The target is a protein from Salmoninae, the salmon and trout subfamily, annotated as containing a condensin complex subunit 1 C-terminal domain; the sequence used here may be just one domain of it. The site is mostly helical, with a stretch of aliphatic and aromatic side chains and several charged residues around it.

Target sequence: MYACGAHDLGLNFINELIVRFCHCPKWVGRQAFAFICQAIVEEDCMPMDQFAQHLLPSLLSLSSDPVANVRVLVAKALRQSVMEKAYFKEPGSAYSDELEETVMALQADKDRDSHGISSDA

The starting design is a 77-residue minibinder that meets the site with two helices: MEERREERRRELEKYMRMIVRIVKPIYRALAKAYKEADGLSPEEKKEQSEDYEKAFNGIQKELDEISEELDKLFKEQ

Structure prediction before any mutation:
């Protein structure tokens, strides 16, 4: 048997985080996903290559969330935690360029003031 | 073949330890999310708390099983 049992357990666990929080129909669950990612990164609990592969795409998907509170926290998590890691600061990294573009788009997001609450009430 | 199994065992151990390590950060993150979610009614705050507690309790049970597997890997029985 091709045995990756703990790898499968870990992927199931990560997927449960994504399903329960990132894809939560309630915005407070989606915001919690951003807090979880921030904490994982700040506590150095996961190798950054694993974070980038398994959690970061979902975190970035929330940068366009209809609720401004979610988008604000995604921007904070990226700027204050994710982008501070050496892994994401490496010269020529596609991640560093994509992250900077995402944060810049979030900072320029003028729709958050007019639309951030009404669609998810 | 034995070397590949041994490398996979080390990888397994490393990965399981990573998963166990994220429990406290998750708990702290949920507490912070609860405190920082503004604009919720008292009933919405209660629902948020109950949903977070259920999610954490489920995660905790799965992580207890993983922690037991790690302990077996370090015991010589």
């Amino acid at each position: 048997m091709y045995a990756c049992g703990a790898h499968d357990l870990g992927l199931n666990f990560i997927n449960e985080l994504i399903v329960r929080f990132c894809h939560c129909p309630k915005w407070v669950g989606r915001q919690a996903f951003a807090f979880i990612c921030q904490a994982i990164v700040e506590e150095d609990c996961m190798p950054m290559d694993q974070f980038a592969q398994h959690l970061l795409p979902s975190l970035l998907s929330l940068s366009s969330d209809p609720v401004a509170n979610v988008r604000v926290l995604v921007a904070k998590a990226l700027r204050q935690s994710v982008m501070e890691k050496a892994y994401f600061k490496e010269p020529g990294s596609a991640y560093s360029d994509e992250l900077e573009e995402t944060v810049m788009a979030l900072q320029a997001d003028k729709d958050r003031d007019s639309h951030g609450i009404s669609s998810d009430a | 073949m034995e070397e590949r199994r041994e490398e996979r065992r080390r990888e397994l151990e490393k990965y399981m330890r990573m998963i166990v390590r994220i429990v406290k950060p998750i708990y702290r993150a949920l507490a912070k999310a609860y405190k920082e979610a503004d604009g919720l009614s008292p009933e919405e705050k209660k629902e948020q708390s109950e949903d977070y507690e259920k999610a954490f309790n489920g995660i905790q049970k799965e992580l207890d099983e993983i922690s037991e597997e790690l302990d077996k890997l370090f015991k010589e029985q």

All structures and outcomes here come from computational prediction, and none has been measured. Mutations always refer to binder residues, and each candidate is compared with the best design so far.

The first candidate, Pro25Ala in helix 1, is predicted to boost binding greatly. Proline lies against target Ala39, Glu43 and Cys45, whereas alanine touches only Ala39. Elsewhere, binder Arg21 gains target Cys45, and binder Val23 picks up target Phe13 as binder Ile26 loses it. Proline lacks the amide hydrogen that a helix uses for hydrogen bonding, so alanine probably lets this helix settle better. The mutation is carried forward.

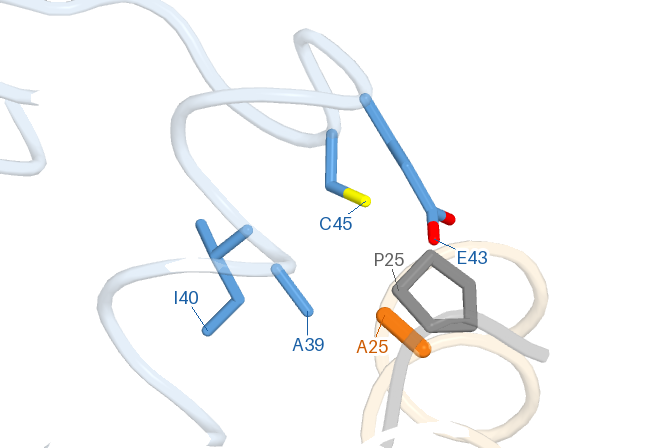
Pro25Ala beside target Ala39, Ile40, Glu43 and Cys45, with the old side chain gray, the new one orange and target residues blue. In every panel, a dashed line is a polar contact in that particular model; some don't hold up in repeat predictions, and the text doesn't count them.

At the same position, Ala25Val is inferior by the score. Valine keeps target Ala39 and adds Ile40, Glu43 and Cys45, so more contact does not guarantee improvement. Its branched side chain may crowd the spot, and it suits a helix less well than alanine does.

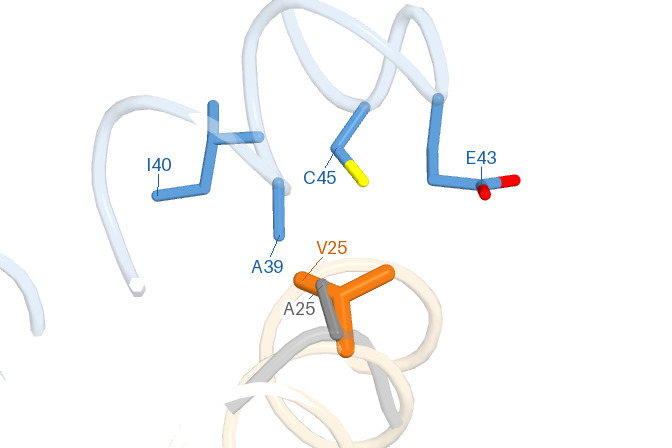
Ala25Val with target Ala39, Ile40, Glu43 and Cys45.

Ala33His, further along helix 1, is predicted to diminish binding sharply. Alanine nestles against target Ala32 and Phe35, but with histidine the binder cannot be placed reliably. The ring is probably too large, though so uncertain a model cannot show that.

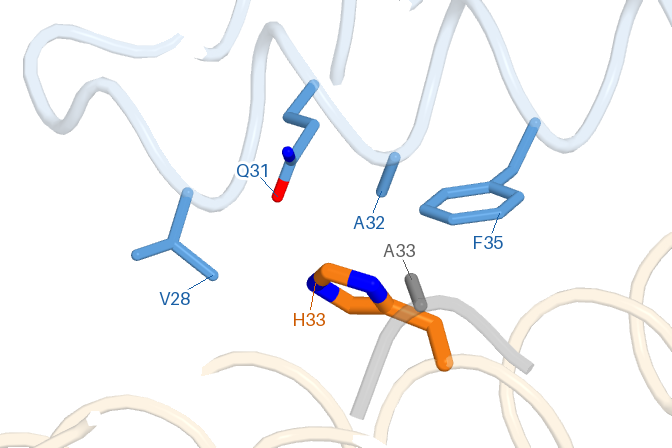
Ala33His with target Val28, Gln31, Ala32 and Phe35.

In helix 2, Gly58Pro proves far inferior by the score. Glycine only grazes target Arg20, and proline makes no consistent contact. Binder Glu36, Tyr52 and Ala55 lose their packing against target Phe35, Ala32 and Phe21, respectively, suggesting that proline distorts the helix and disturbs distant contacts.

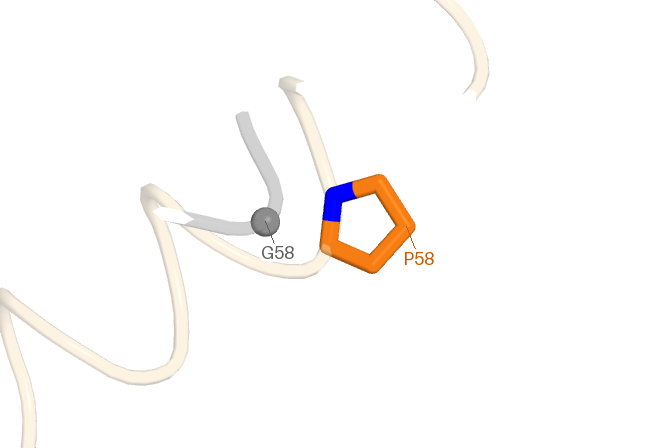
Gly58Pro, with the old binder overlaid on the new pose and no target residue near enough to draw.

With Ala29Leu in helix 1, predicted binding is greatly diminished. Alanine rests on target Phe35 and Ile36, while leucine ends up at target Ala6 in a different binding pose. The original arrangement apparently lacks room for a larger side chain, even a hydrophobic one.

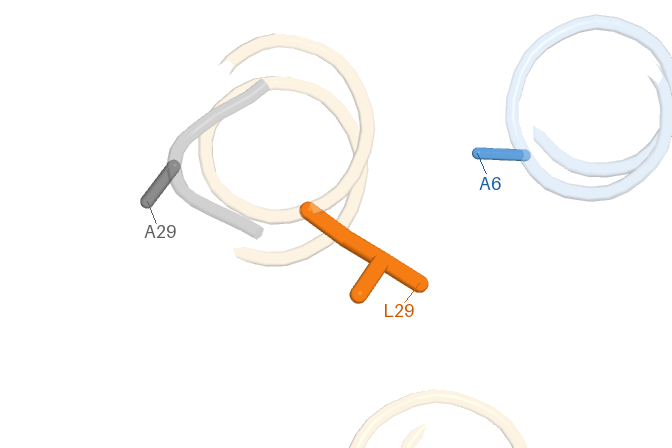
Ala29Leu near target Ala6, with the old binder overlaid on the new pose.

The next candidate, Gln48Leu in helix 2, is inferior by the score. Both side chains lean on target Val28. Leucine might seem the natural partner for valine, and the contacts do not explain why it fares worse.

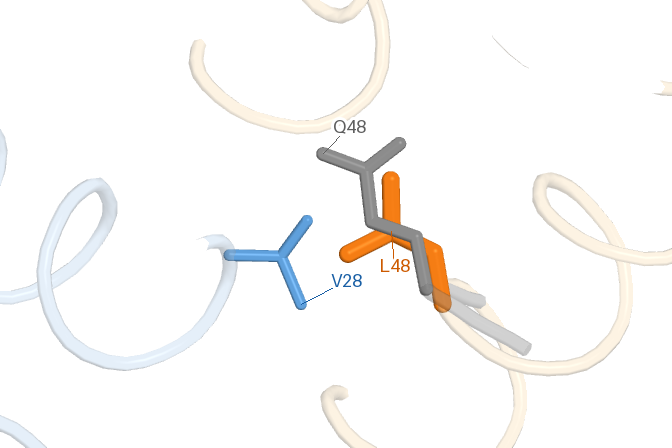
Gln48Leu beside target Val28.

Arg28Lys in helix 1 leaves predicted binding essentially unchanged. Either residue forms a salt bridge with target Glu43, so the positive charge seems to matter more than the group carrying it. Arginine stays.

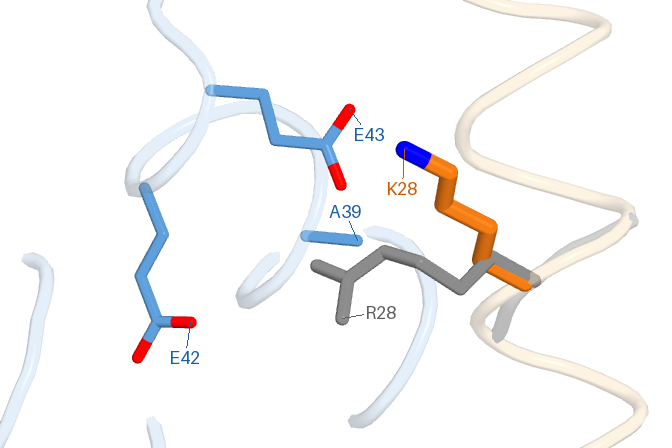
Arg28Lys with target Ala39, Glu42 and Glu43.

Ala25Glu is predicted to diminish binding severely. Alanine's contact with target Ala39 disappears, glutamate finds no lasting partner, and the binder adopts another pose. A longer, negative side chain is plausibly unwelcome in a close-fitting spot beside target Glu43.

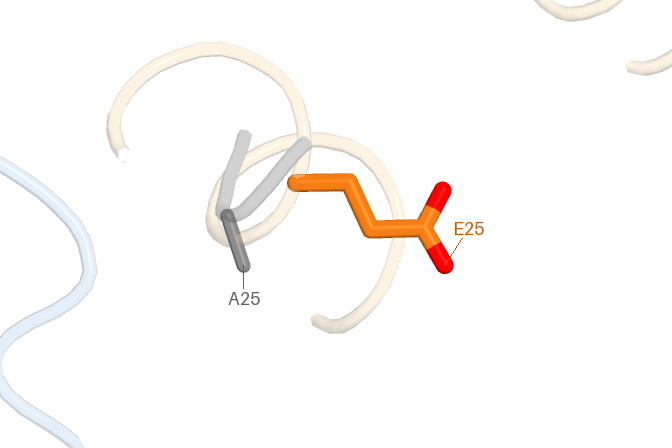
Ala25Glu, with the old binder overlaid on the new pose and no target residue within drawing range.

In helix 2, Glu62Leu is about level by the score. Glutamate touches target Phe13 but sits near the like charge of target Glu16. Leucine packs against both and removes that repulsion, yet this brings no clear benefit, and it is not kept.

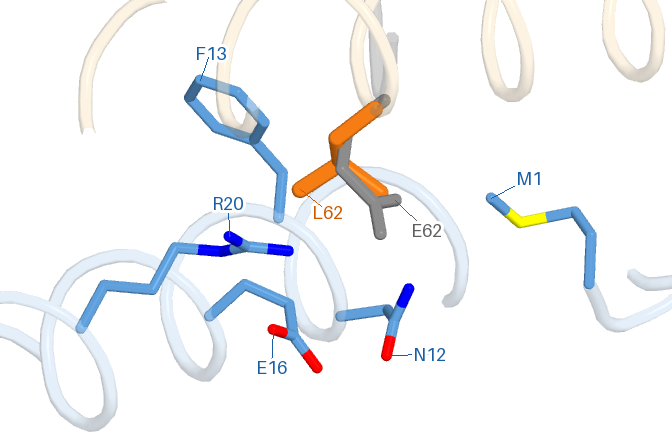
Glu62Leu with target Met1, Asn12, Phe13, Glu16 and Arg20.

Glu62Lys is predicted to boost binding. Lysine gives up glutamate's contact with target Phe13, hydrogen-bonds to target Asn12 and lies against target Glu16. Binder Ile59 also trades target Leu17 for Phe21, and binder Glu69 reaches target Leu9. Since neutral leucine changes little, the gain probably comes from the hydrogen bond or the complementary charge, beyond simply removing repulsion. Lys62 joins Ala25 in the best design so far.

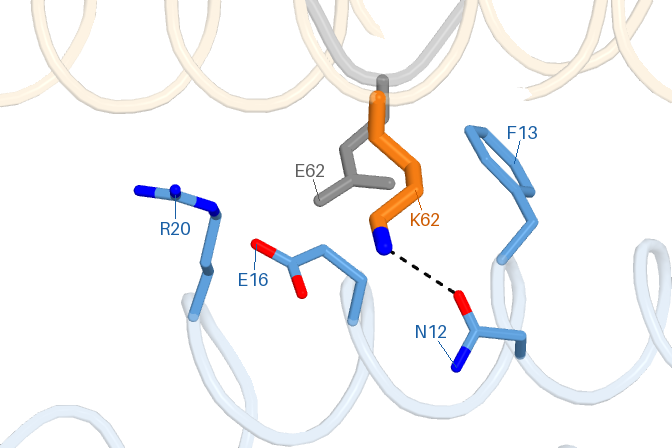
Glu62Lys with target Asn12, Phe13, Glu16 and Arg20.

Tyr15Thr, in helix 1, is superior by the score. Tyrosine covers target Ala6 and His7, and threonine retains only Ala6. Meanwhile binder Ile26 gains target Phe21 and binder Leu73 gains target Gly5. Removing the bulky ring may let both helices sit more closely on the target. Thr15 is carried forward too.

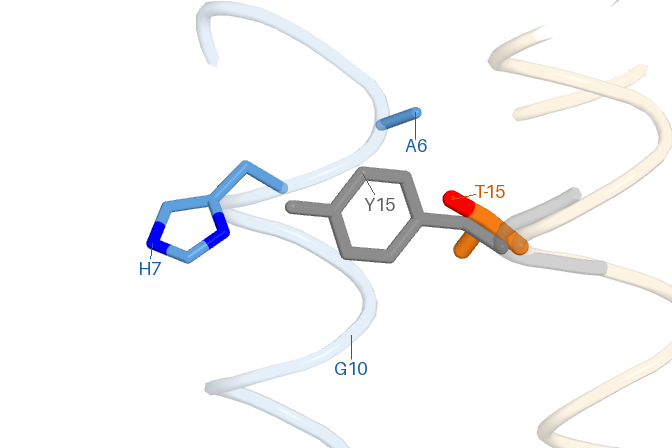
Tyr15Thr with target Ala6, His7 and Gly10.

Leu30Val in helix 1 is predicted to diminish binding substantially. Both residues contact target Phe21, but binder Glu36 loses its salt bridge to target Lys76, and the binder's loop residue Leu40 leaves target Trp27. New packing of binder Asp51 on target Lys26 and binder Ile59 on target Glu16 does not compensate. The shorter valine may fill the space less well and alter how the helices sit.

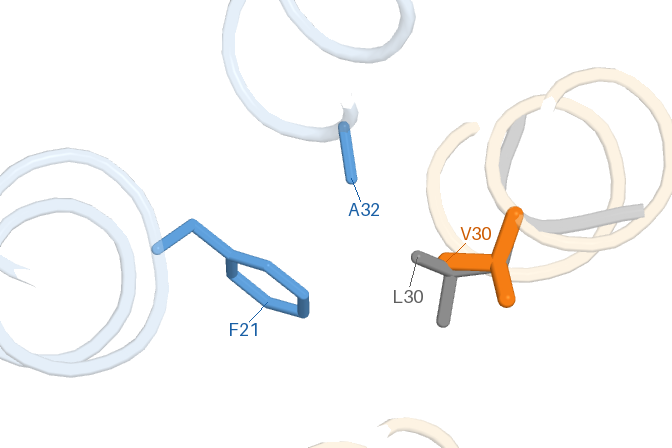
Leu30Val with target Phe21 and Ala32.

By the score, Glu69Asp in helix 2 makes little difference. Both acidic side chains touch target Leu9, suggesting that this contact tolerates a shorter reach. Glutamate remains.

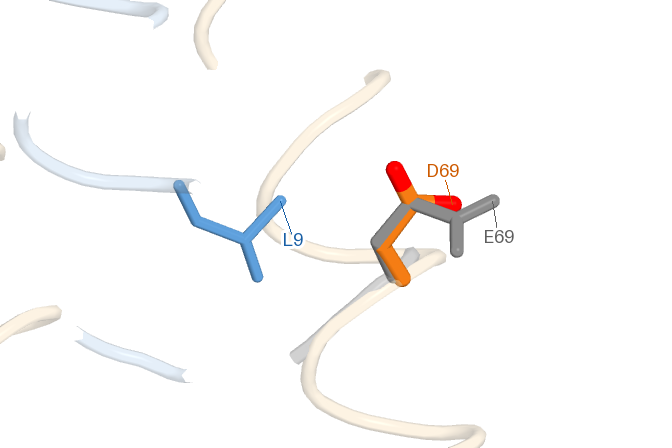
Glu69Asp beside target Leu9.

Ala33Gln comes out far inferior by the score. Alanine's packing on target Ala32 and Phe35 vanishes, with no stable replacement, and the pose shifts. Binder Thr15 leaves target Ala6 for the backbone of target Cys45, binder Met18 moves from target Met46 to Cys45, and binder Met16 meets target Phe13. Binder Arg21 also loses its hydrogen bond to the backbone of target Glu43. Together with the histidine result, this suggests that position 33 needs a small side chain.

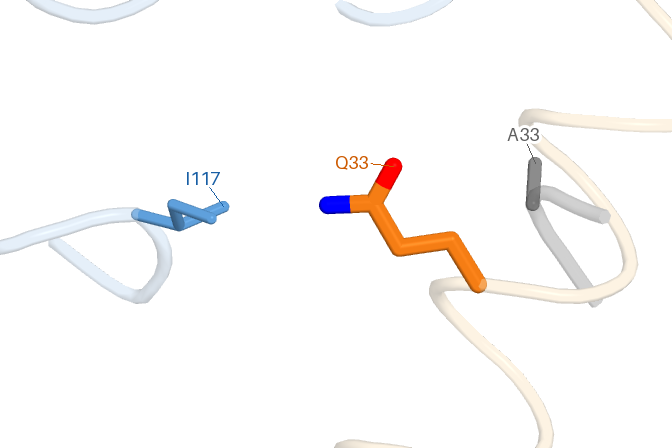
Ala33Gln near target Ile117, with the old binder overlaid on the new pose.

For Ala29Glu, predicted binding is heavily diminished. Glutamate keeps neither of alanine's partners, target Phe35 and Ile36, and the binder slides. Again binder Thr15 moves from target Ala6 toward Cys45, and binder Arg21 releases the backbone of target Glu43. Leucine also displaces the binder from here, so size is the likely common problem, with a charge on a hydrophobic surface perhaps adding to it.

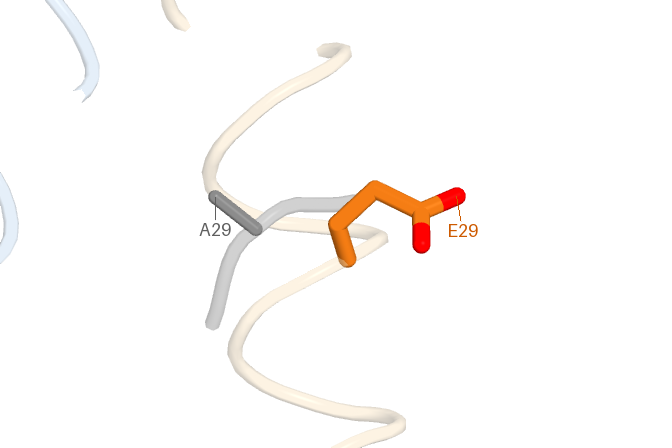
Ala29Glu, with the old binder overlaid on the new pose and no target residue close enough to show.

Arg21Pro in helix 1 is predicted to diminish binding. Arginine hydrogen-bonds to the backbones of target Glu43 and Asp44 and packs against Cys45, whereas proline merely brushes Cys45. Binder Thr15, Lys62 and Leu70 also lose packing on target Ala6, Asn12 and Leu9, respectively. Lost hydrogen bonds and a strained helix could both contribute.

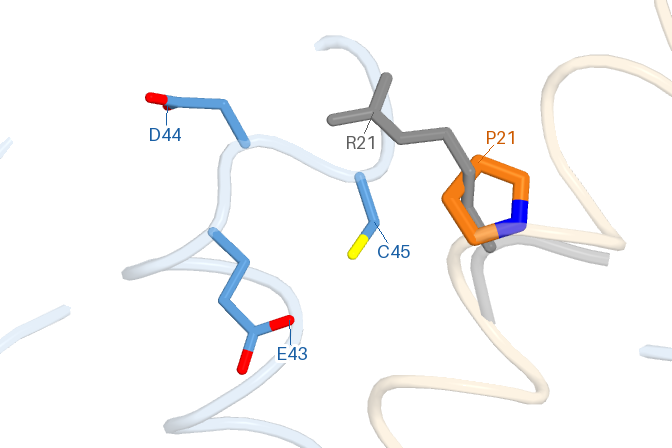
Arg21Pro with target Glu43, Asp44 and Cys45.

The best design overall combines Pro25Ala, Glu62Lys and Tyr15Thr. It is far superior to the start by the score, and its interface is predicted with confidence.

Final sequence: MEERREERRRELEKTMRMIVRIVKAIYRALAKAYKEADGLSPEEKKEQSEDYEKAFNGIQKKLDEISEELDKLFKEQ

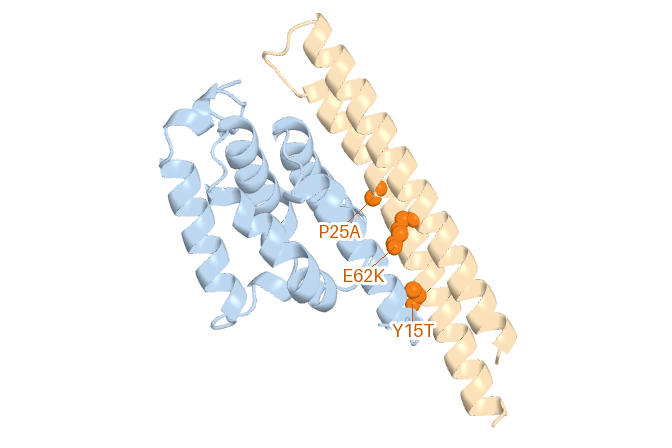
The final complex, with the target pale blue, the binder pale orange and side chains that differ from the start as orange spheres.

For this target, the predictions favor a binder with small side chains where helix 1 meets target Ala32, Phe35, Ile36 and Ala39: alanine at binder positions 25, 29 and 33. Larger hydrophobic residues cover target Phe13 and Phe21, including binder Ile19, Ile22, Ile26, Leu30, Ile59 and Ile66, although only Leu30 among these is tested. Near target Ala6, threonine is preferred to tyrosine at binder position 15.

Around this core, the models favor arginine at binder position 21 for the backbone of target Glu43 and Asp44, arginine or lysine at 28 for Glu43, and lysine at 62 for Asn12 and Glu16. Acidic binder residues 36, 47 and 51, all untested, pair with target Lys76 or Lys26. The predictions argue against proline within the contacting helices, added bulk or charge at the three alanines, shortening Leu30 to valine, and replacing Gln48 with leucine.